User: Which surface of the target does this nanobody cover? The target is a Syntaxin 6/10/61 N-terminal domain-containing protein from Malpighiales.

Target: MASSFHEWESDPLFSAAEVVQDSSDRMESLFRRVLHQQSLVQSEHPDPRFLSSIEYHKRDLATILGTAKWQLEDFERAANSSIIANKSQTREDVISRHRQFIMAIREHINEVEKGVKGPSMGDSMRNSE

Starting nanobody: QVQLVESVGGLVQPGDSLRLSCAASGPTDIISSMAWFRQVPGKEREFVSHINEEGSTDYADSVEGRFTISRDSAKRTVYLQMNTLAPEDTAAYYCAALLIVTDPDGDIYLFQSWGQGTLVTVSS

The predicted pose of the binder on its target:
Amino acid sequence: MASSFHEWESDPLFSAAEVVQDSSDRMESLFRRVLHQQSLVQSEHPDPRFLSSIEYHKRDLATILGTAKWQLEDFERAANSSIIANKSQTREDVISRHRQFIMAIREHINEVEKGVKGPSMGDSMRNSE
Amino acid sequence: QVQLVESVGGLVQPGDSLRLSCAASGPTDIISSMAWFRQVPGKEREFVSHINEEGSTDYADSVEGRFTISRDSAKRTVYLQMNTLAPEDTAAYYCAALLIVTDPDGDIYLFQSWGQGTLVTVSS
Repeated sequence: MASSFHEWESDPLFSAAEVVQDSSDRMESLFRRVLHQQSLVQSEHPDPRFLSSIEYHKRDLATILGTAKWQLEDFERAANSSIIANKSQTREDVISRHRQFIMAIREHINEVEKGVKGPSMGDSMRNSE
Repeated sequence: QVQLVESVGGLVQPGDSLRLSCAASGPTDIISSMAWFRQVPGKEREFVSHINEEGSTDYADSVEGRFTISRDSAKRTVYLQMNTLAPEDTAAYYCAALLIVTDPDGDIYLFQSWGQGTLVTVSS
């Protein structure tokens, strides 16, 4: 969680946020693996088996990217529905915590999405840091 | 408990079209969105497409422009129209649903429900 952990423990969306966070973590890990493997290709004469491995990891990355986008969209709708249902009782700090979480995950998704679609992930890595 | 049942897939030639359907039963009012995934044996499931309850859609890059996800107005059935099929589209296709459940204490949970899968084979 990007915010304080104990504030999340009492949040009714805690379990849902954990699902999204887990997907985001898997996405980030696989993205870094792909970027690393691509940097090795650019610095060496690549083995064909190594290139095939990169293509498999890029497919897996596309899978988790799509999953994360899907889960985040539903999380955002759940958070908005919670605000509507408890309009006069929803605290501003809770709304802010949800927005910060959504923005953080969306930023990670956008970074990975640009890195996957670019002609060279090395160039994307330099720009996104 | 939401149950998902995919239509029978098929064996087709490159360039052919095929339409899959997935019928949901049980407490379908908790379905937030529905999706299609596919799996080549020995690999992880790959996201194909999803459609939310507002009708907004998203697609994997490998299928965009060729596949179309849709659903009926009752939100009980989702479809995947697959055009210009190629051998790389050969996989088991799974229907999936994200469920949003609110318990009596107001806590909100995301669950996933999955179909049994249906095989689509595009001859090489």

Advisor: It covers a mostly helical face running from the target's Arg59 past Trp70 to Ala78, along with a neighboring patch from Pro12 to Ala16. Numbering is sequential along each chain, with no antibody scheme. All structures and binding outcomes here are computed predictions, not measurements.

User: What does the binder's Tyr109 to Thr do, in CDR3?

Advisor: Predicted binding is weaker. Tyr109 rests against the target's Ser15, perhaps giving support that the shorter threonine cannot. The variant has no reliable placement, and the starting design remains the running best.

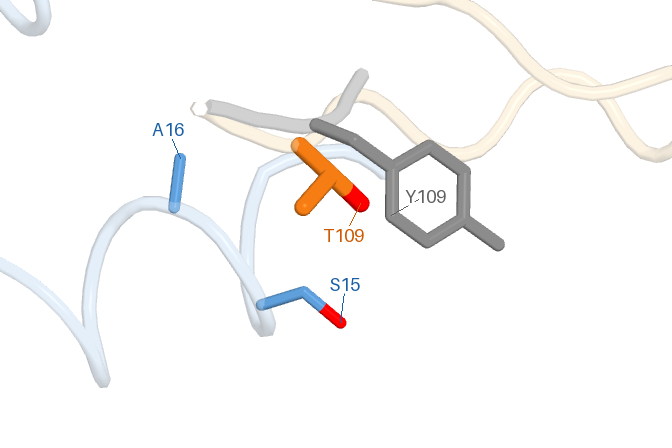
Tyr109 to Thr near Ser15 and Ala16, with the old side chain gray, the new one orange and target residues blue. In every panel, a dashed line is a polar contact in that particular model; some don't hold up in repeat predictions, and the text doesn't count them.

User: And Met34 to Ala, in CDR1?

Advisor: It scores far below the start, with no trustworthy binding arrangement. Met34 only grazes the target's Trp70, so contacts explain little. It may instead support the nanobody's core.

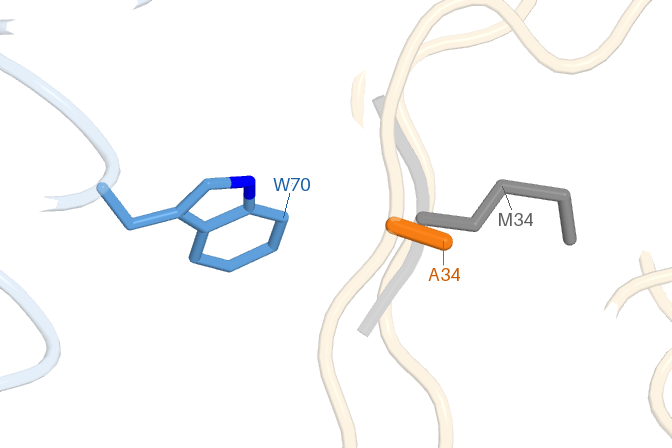
Met34 to Ala, overlaid on the earlier pose near the target's Trp70.

User: What about Ser33 to Trp, next door?

Advisor: Predicted binding is much weaker, and the complex is uncertain. Serine hydrogen-bonds to the target's Trp70 and Asp74. Tryptophan lacks its hydroxyl and probably crowds the site.

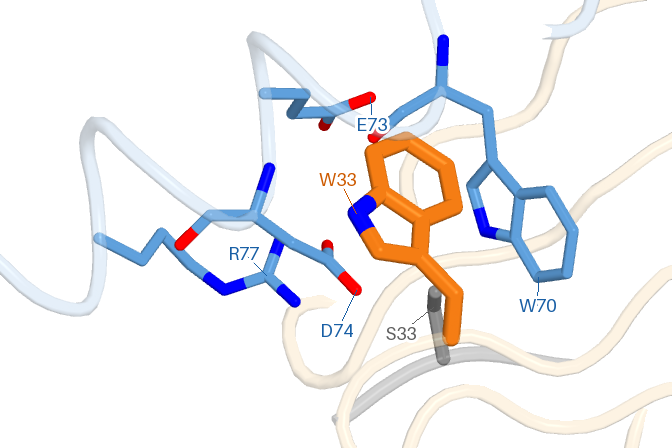
Ser33 to Trp, overlaid on the earlier pose beside the target's Trp70, Glu73, Asp74 and Arg77.

User: How does His50 to Phe fare, in CDR2?

Advisor: It scores above the start and becomes the running best. Histidine touches the target's Trp70 and hydrogen-bonds to Glu73. Phenylalanine gives up that bond but lies against Lys69, Trp70 and Glu73, suggesting that a nonpolar ring suits their carbon-rich portions. Elsewhere, the binder's Phe47 gains a backbone hydrogen bond to Thr63, while its Ser32 and Asn52 lose contacts with Arg77.

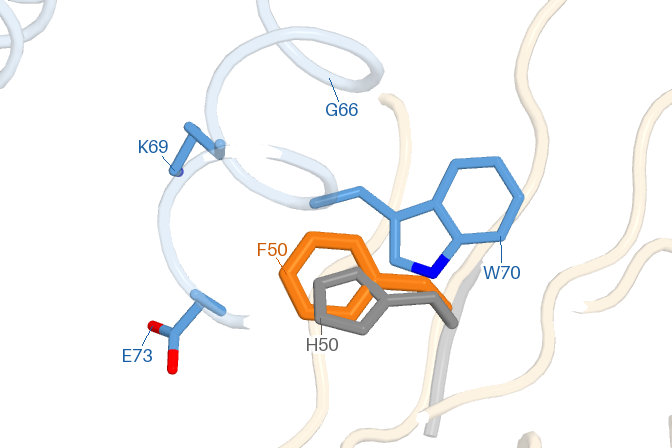
His50 to Phe among the target's Gly66, Lys69, Trp70 and Glu73.

User: Next, Leu110 to Lys in CDR3?

Advisor: The variant falls far below the running best and cannot be placed reliably. Leucine sits against the target's Ala16, a nonpolar contact likely ill suited to a charged side chain.

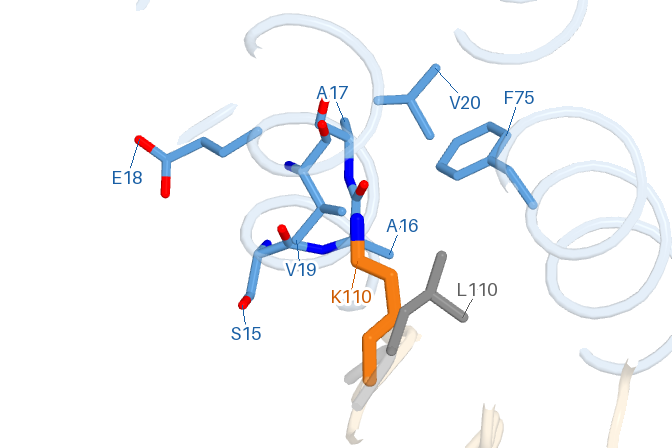
Leu110 to Lys, overlaid on the earlier pose near the target's Ser15 through Val20 and Phe75.

User: What happens with Glu53 to Trp, in CDR2?

Advisor: Predicted binding is much stronger, making this the running best. Glutamate forms a salt bridge with the target's Arg77, whereas tryptophan spreads across Glu73, Asp74 and Arg77. Its broad ring probably covers more surface, and it removes a negative charge near those acidic residues. The binder's Ser32 also regains a hydrogen bond to Arg77, and Leu110 now touches Asp74.

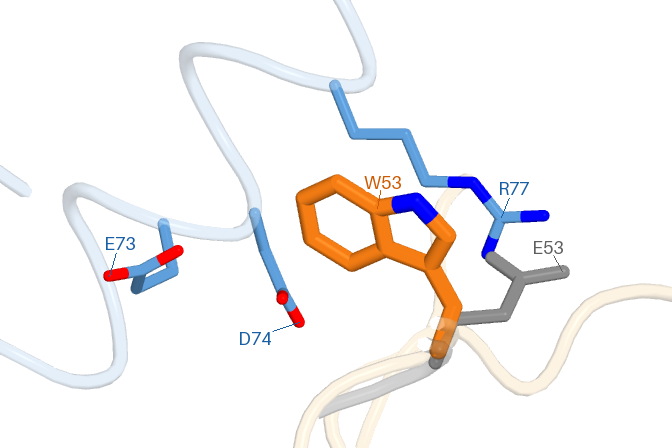
Glu53 to Trp beside the target's Glu73, Asp74 and Arg77.

User: And Phe50 to Trp?

Advisor: This scores below the running best, so phenylalanine stays. Both rings meet the target's Lys69, Trp70 and Glu73, leaving the difference unexplained by contacts. The larger ring may fit less comfortably.

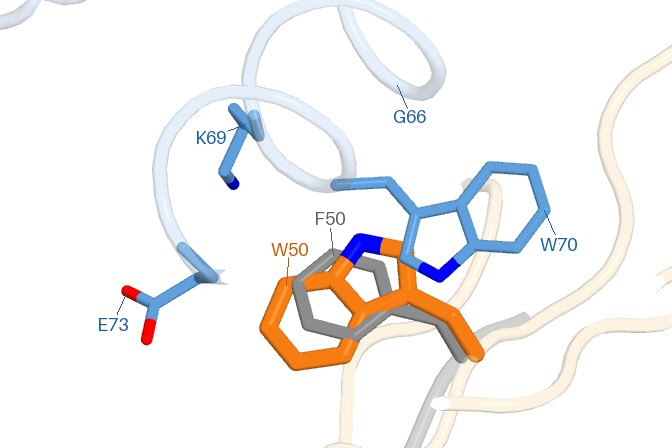
Phe50 to Trp among the target's Gly66, Lys69, Trp70 and Glu73.

User: What about Ile100 to Asn, in CDR3?

Advisor: Predicted binding is weaker. Isoleucine leans on the target's Arg77 and Ala78, while polar asparagine only brushes them and Asp74, suggesting a need for nonpolar bulk. The binder also loses Glu46's salt bridge to Arg59 and Leu110's contact with Phe75.

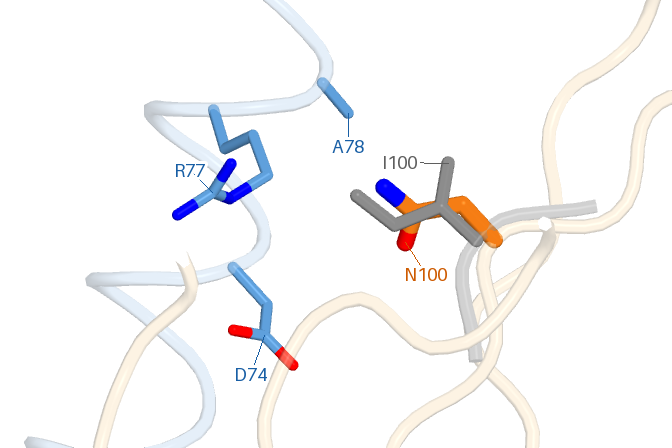
Ile100 to Asn near the target's Asp74, Arg77 and Ala78.

User: Asp107 to Ser, in the same loop?

Advisor: Predicted binding is about the same, and the substitution is not kept. Either residue just skims the target's Pro12. The binder's Glu46 loses its salt bridge to Arg59, with no evident net cost.

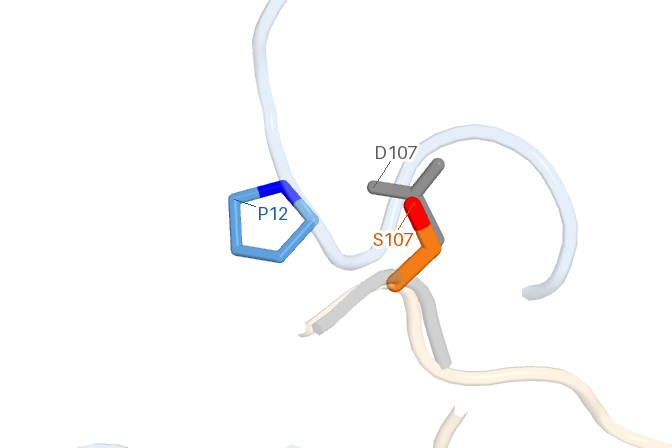
Asp107 to Ser near the target's Pro12.

User: How does Ser33 to Val do?

Advisor: It scores far below the running best, without a dependable complex. Valine is much smaller than tryptophan, but likewise cannot replace serine's hydrogen bonds to the target's Trp70 and Asp74. Both results point to a need for a small polar side chain.

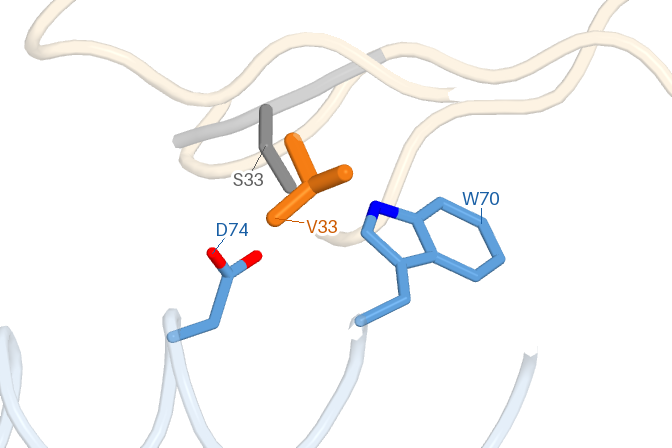
Ser33 to Val, overlaid on the earlier pose beside the target's Trp70 and Asp74.

User: And Asp58 to Glu, in CDR2?

Advisor: The variant scores about level with the running best, so aspartate stays. Both form a salt bridge with the target's Lys69. The longer glutamate adds packing there but approaches the target's negatively charged Glu113, and the effects may cancel.

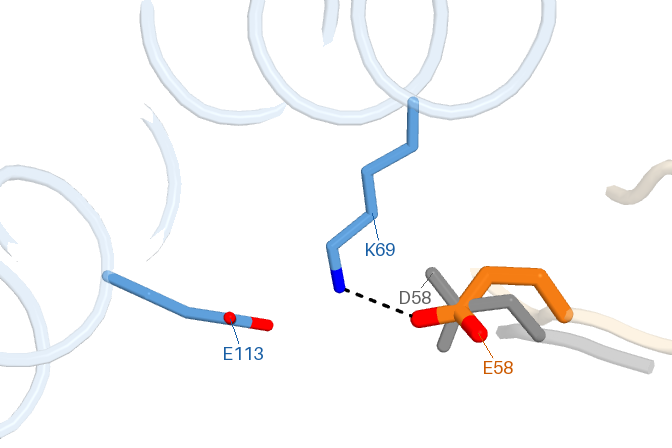
Asp58 to Glu near the target's Lys69 and Glu113.

User: What about Phe50 to His together with Ile108 to Val, in CDR3?

Advisor: Together they give weaker predicted binding, and neither is kept. Histidine recovers its hydrogen bond to the target's Glu73 but loses packing against Lys69 and Glu73. Valine preserves isoleucine's backbone hydrogen bond to Pro12 and contact with Leu13. Position 50 is the likelier cause, though this pair cannot separate the two.

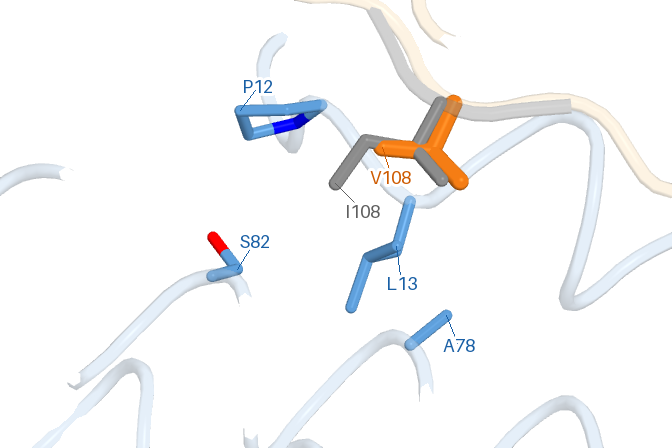
Ile108 to Val near the target's Pro12, Leu13, Ala78 and Ser82.

User: Leu110 to Ile?

Advisor: Predicted binding is much weaker, with no reliable placement. Leucine now nestles against the target's Ala16, Asp74 and Phe75. Isoleucine is similarly nonpolar but branches closer to the backbone. Taken with the lysine result, this suggests that leucine's particular shape matters.

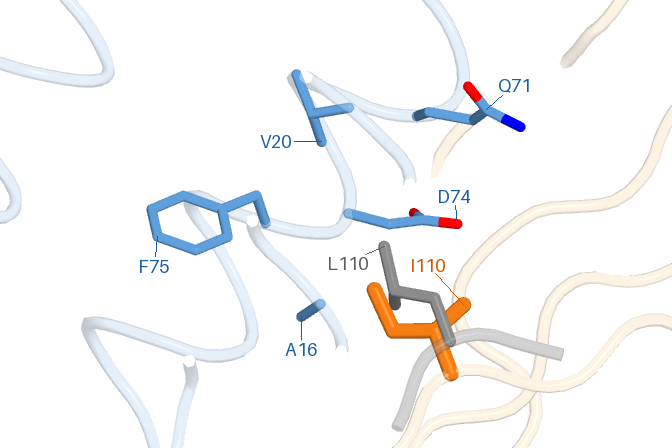
Leu110 to Ile among the target's Ala16, Val20, Gln71, Asp74 and Phe75.

User: What do Phe111 to Leu and Gln112 to Glu do together, in CDR3?

Advisor: The pair scores above the running best, and both are carried forward. Position 111 has no persistent target contact with either residue. Gln112 only grazes the target's Trp70 and Gln71, whereas glutamate hydrogen-bonds to Gln71. That bond may help, but so might leucine's effect on the loop, and neither substitution is isolated.

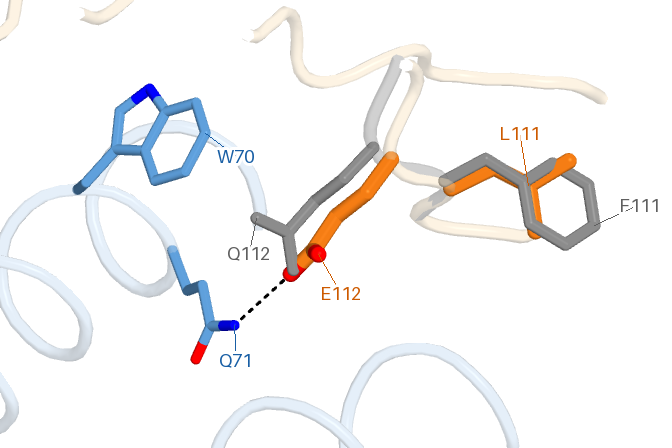
Phe111 to Leu and Gln112 to Glu, with the target's Trp70 and Gln71.

User: And Ala97 to Leu, at the base of CDR3?

Advisor: It lands far below the running best, and its placement is uncertain. Alanine has only glancing contact with the target's Trp70. Leucine may crowd the nanobody itself, displacing its Ala96 and Leu98, which both meet that ring.

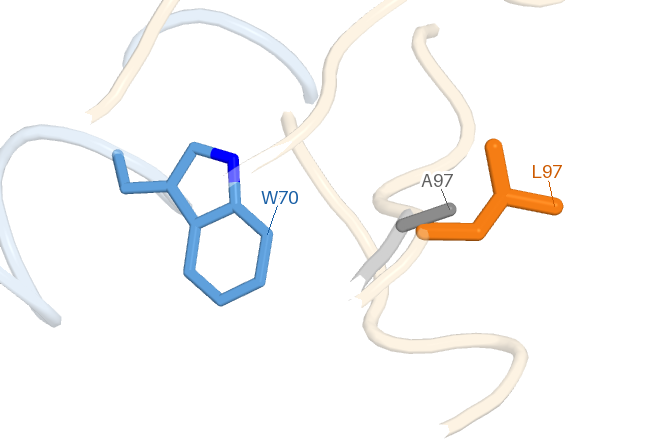
Ala97 to Leu, overlaid on the earlier pose near the target's Trp70.

User: How about Asp107 to Tyr?

Advisor: Predicted binding is essentially unchanged, so aspartate stays. Tyrosine lies against the target's Asp11 and Pro12, where aspartate only skims Pro12. As with serine, this peripheral position appears tolerant.

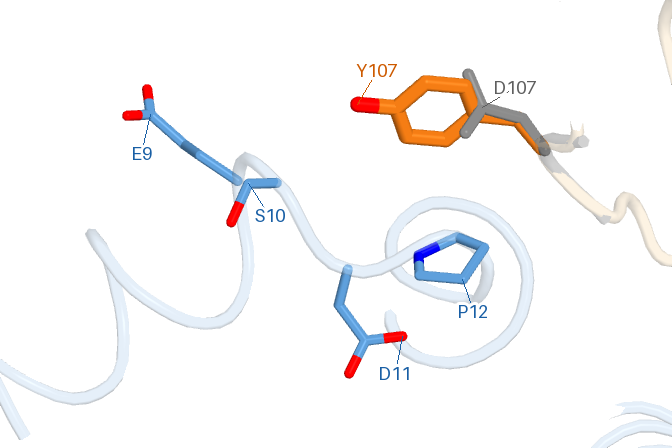
Asp107 to Tyr near the target's Glu9, Ser10, Asp11 and Pro12.

User: What does Phe50 to His do by itself?

Advisor: It scores below the running best. Histidine keeps contact with the target's Trp70 but loses Lys69 and Glu73, and the binder's Ala96 also slips off Trp70. This supports phenylalanine's broader packing as the advantage here.

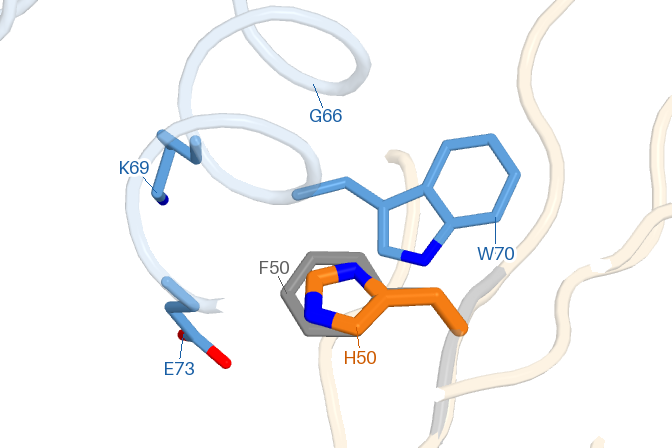
Phe50 to His among the target's Gly66, Lys69, Trp70 and Glu73.

User: And Ser32 to Asp, in CDR1?

Advisor: Predicted binding is much weaker, and no dependable arrangement emerges. Serine hydrogen-bonds to the target's Asp74 and Arg77. Aspartate could attract Arg77, but it loses the hydroxyl and probably repels Asp74.

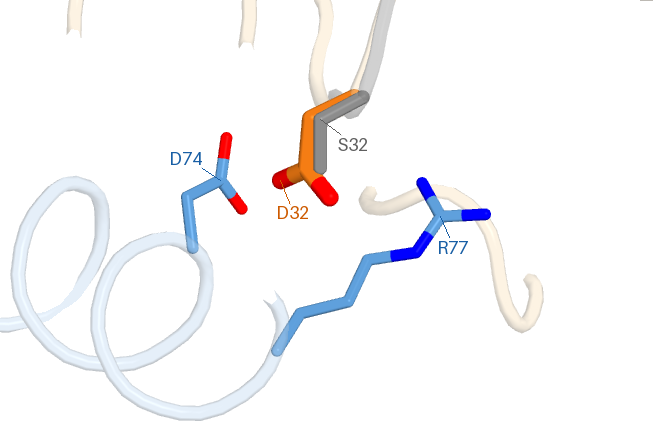
Ser32 to Asp, overlaid on the earlier pose beside the target's Asp74 and Arg77.

User: Which design is best overall?

Advisor: The one combining His50 to Phe, Glu53 to Trp, Phe111 to Leu and Gln112 to Glu. Its predicted binding is much stronger than the start's, and its interface is modeled with confidence.

Final nanobody: QVQLVESVGGLVQPGDSLRLSCAASGPTDIISSMAWFRQVPGKEREFVSFINWEGSTDYADSVEGRFTISRDSAKRTVYLQMNTLAPEDTAAYYCAALLIVTDPDGDIYLLESWGQGTLVTVSS

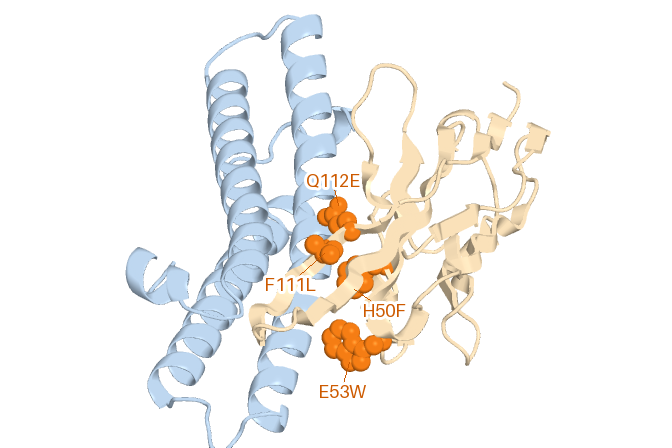
The whole final complex, with the target pale blue, the binder pale orange and side chains differing from the start as orange spheres.

User: So what does this target want from a binder?

Advisor: The predictions favor nonpolar packing around the target's Trp70, supplied by the binder's Ala35, Phe37, Phe50, Ala96 and Leu98. Phenylalanine suits position 50 better than histidine or tryptophan, while a broad tryptophan at 53 covers the target's Glu73, Asp74 and Arg77. Beside these, they favor small hydroxyl side chains at 32 and 33, both hydrogen-bonding to the target's Asp74.

In CDR3, they favor nonpolar Ile100 against the target's Ala78, Tyr109 against Ser15 and leucine-shaped packing at 110 against Ala16. Leu111 and Glu112 are supported only as a pair. Either acidic residue at 58 pairs with the target's Lys69, and position 107 accepts varied side chains.

The changes to avoid are negative charge at 32, nonpolar or bulky groups at 33, a polar residue at 100, and charge or branching near the backbone at 110. The predictions also disfavor shrinking Met34 or enlarging Ala97, although both hardly meet the target.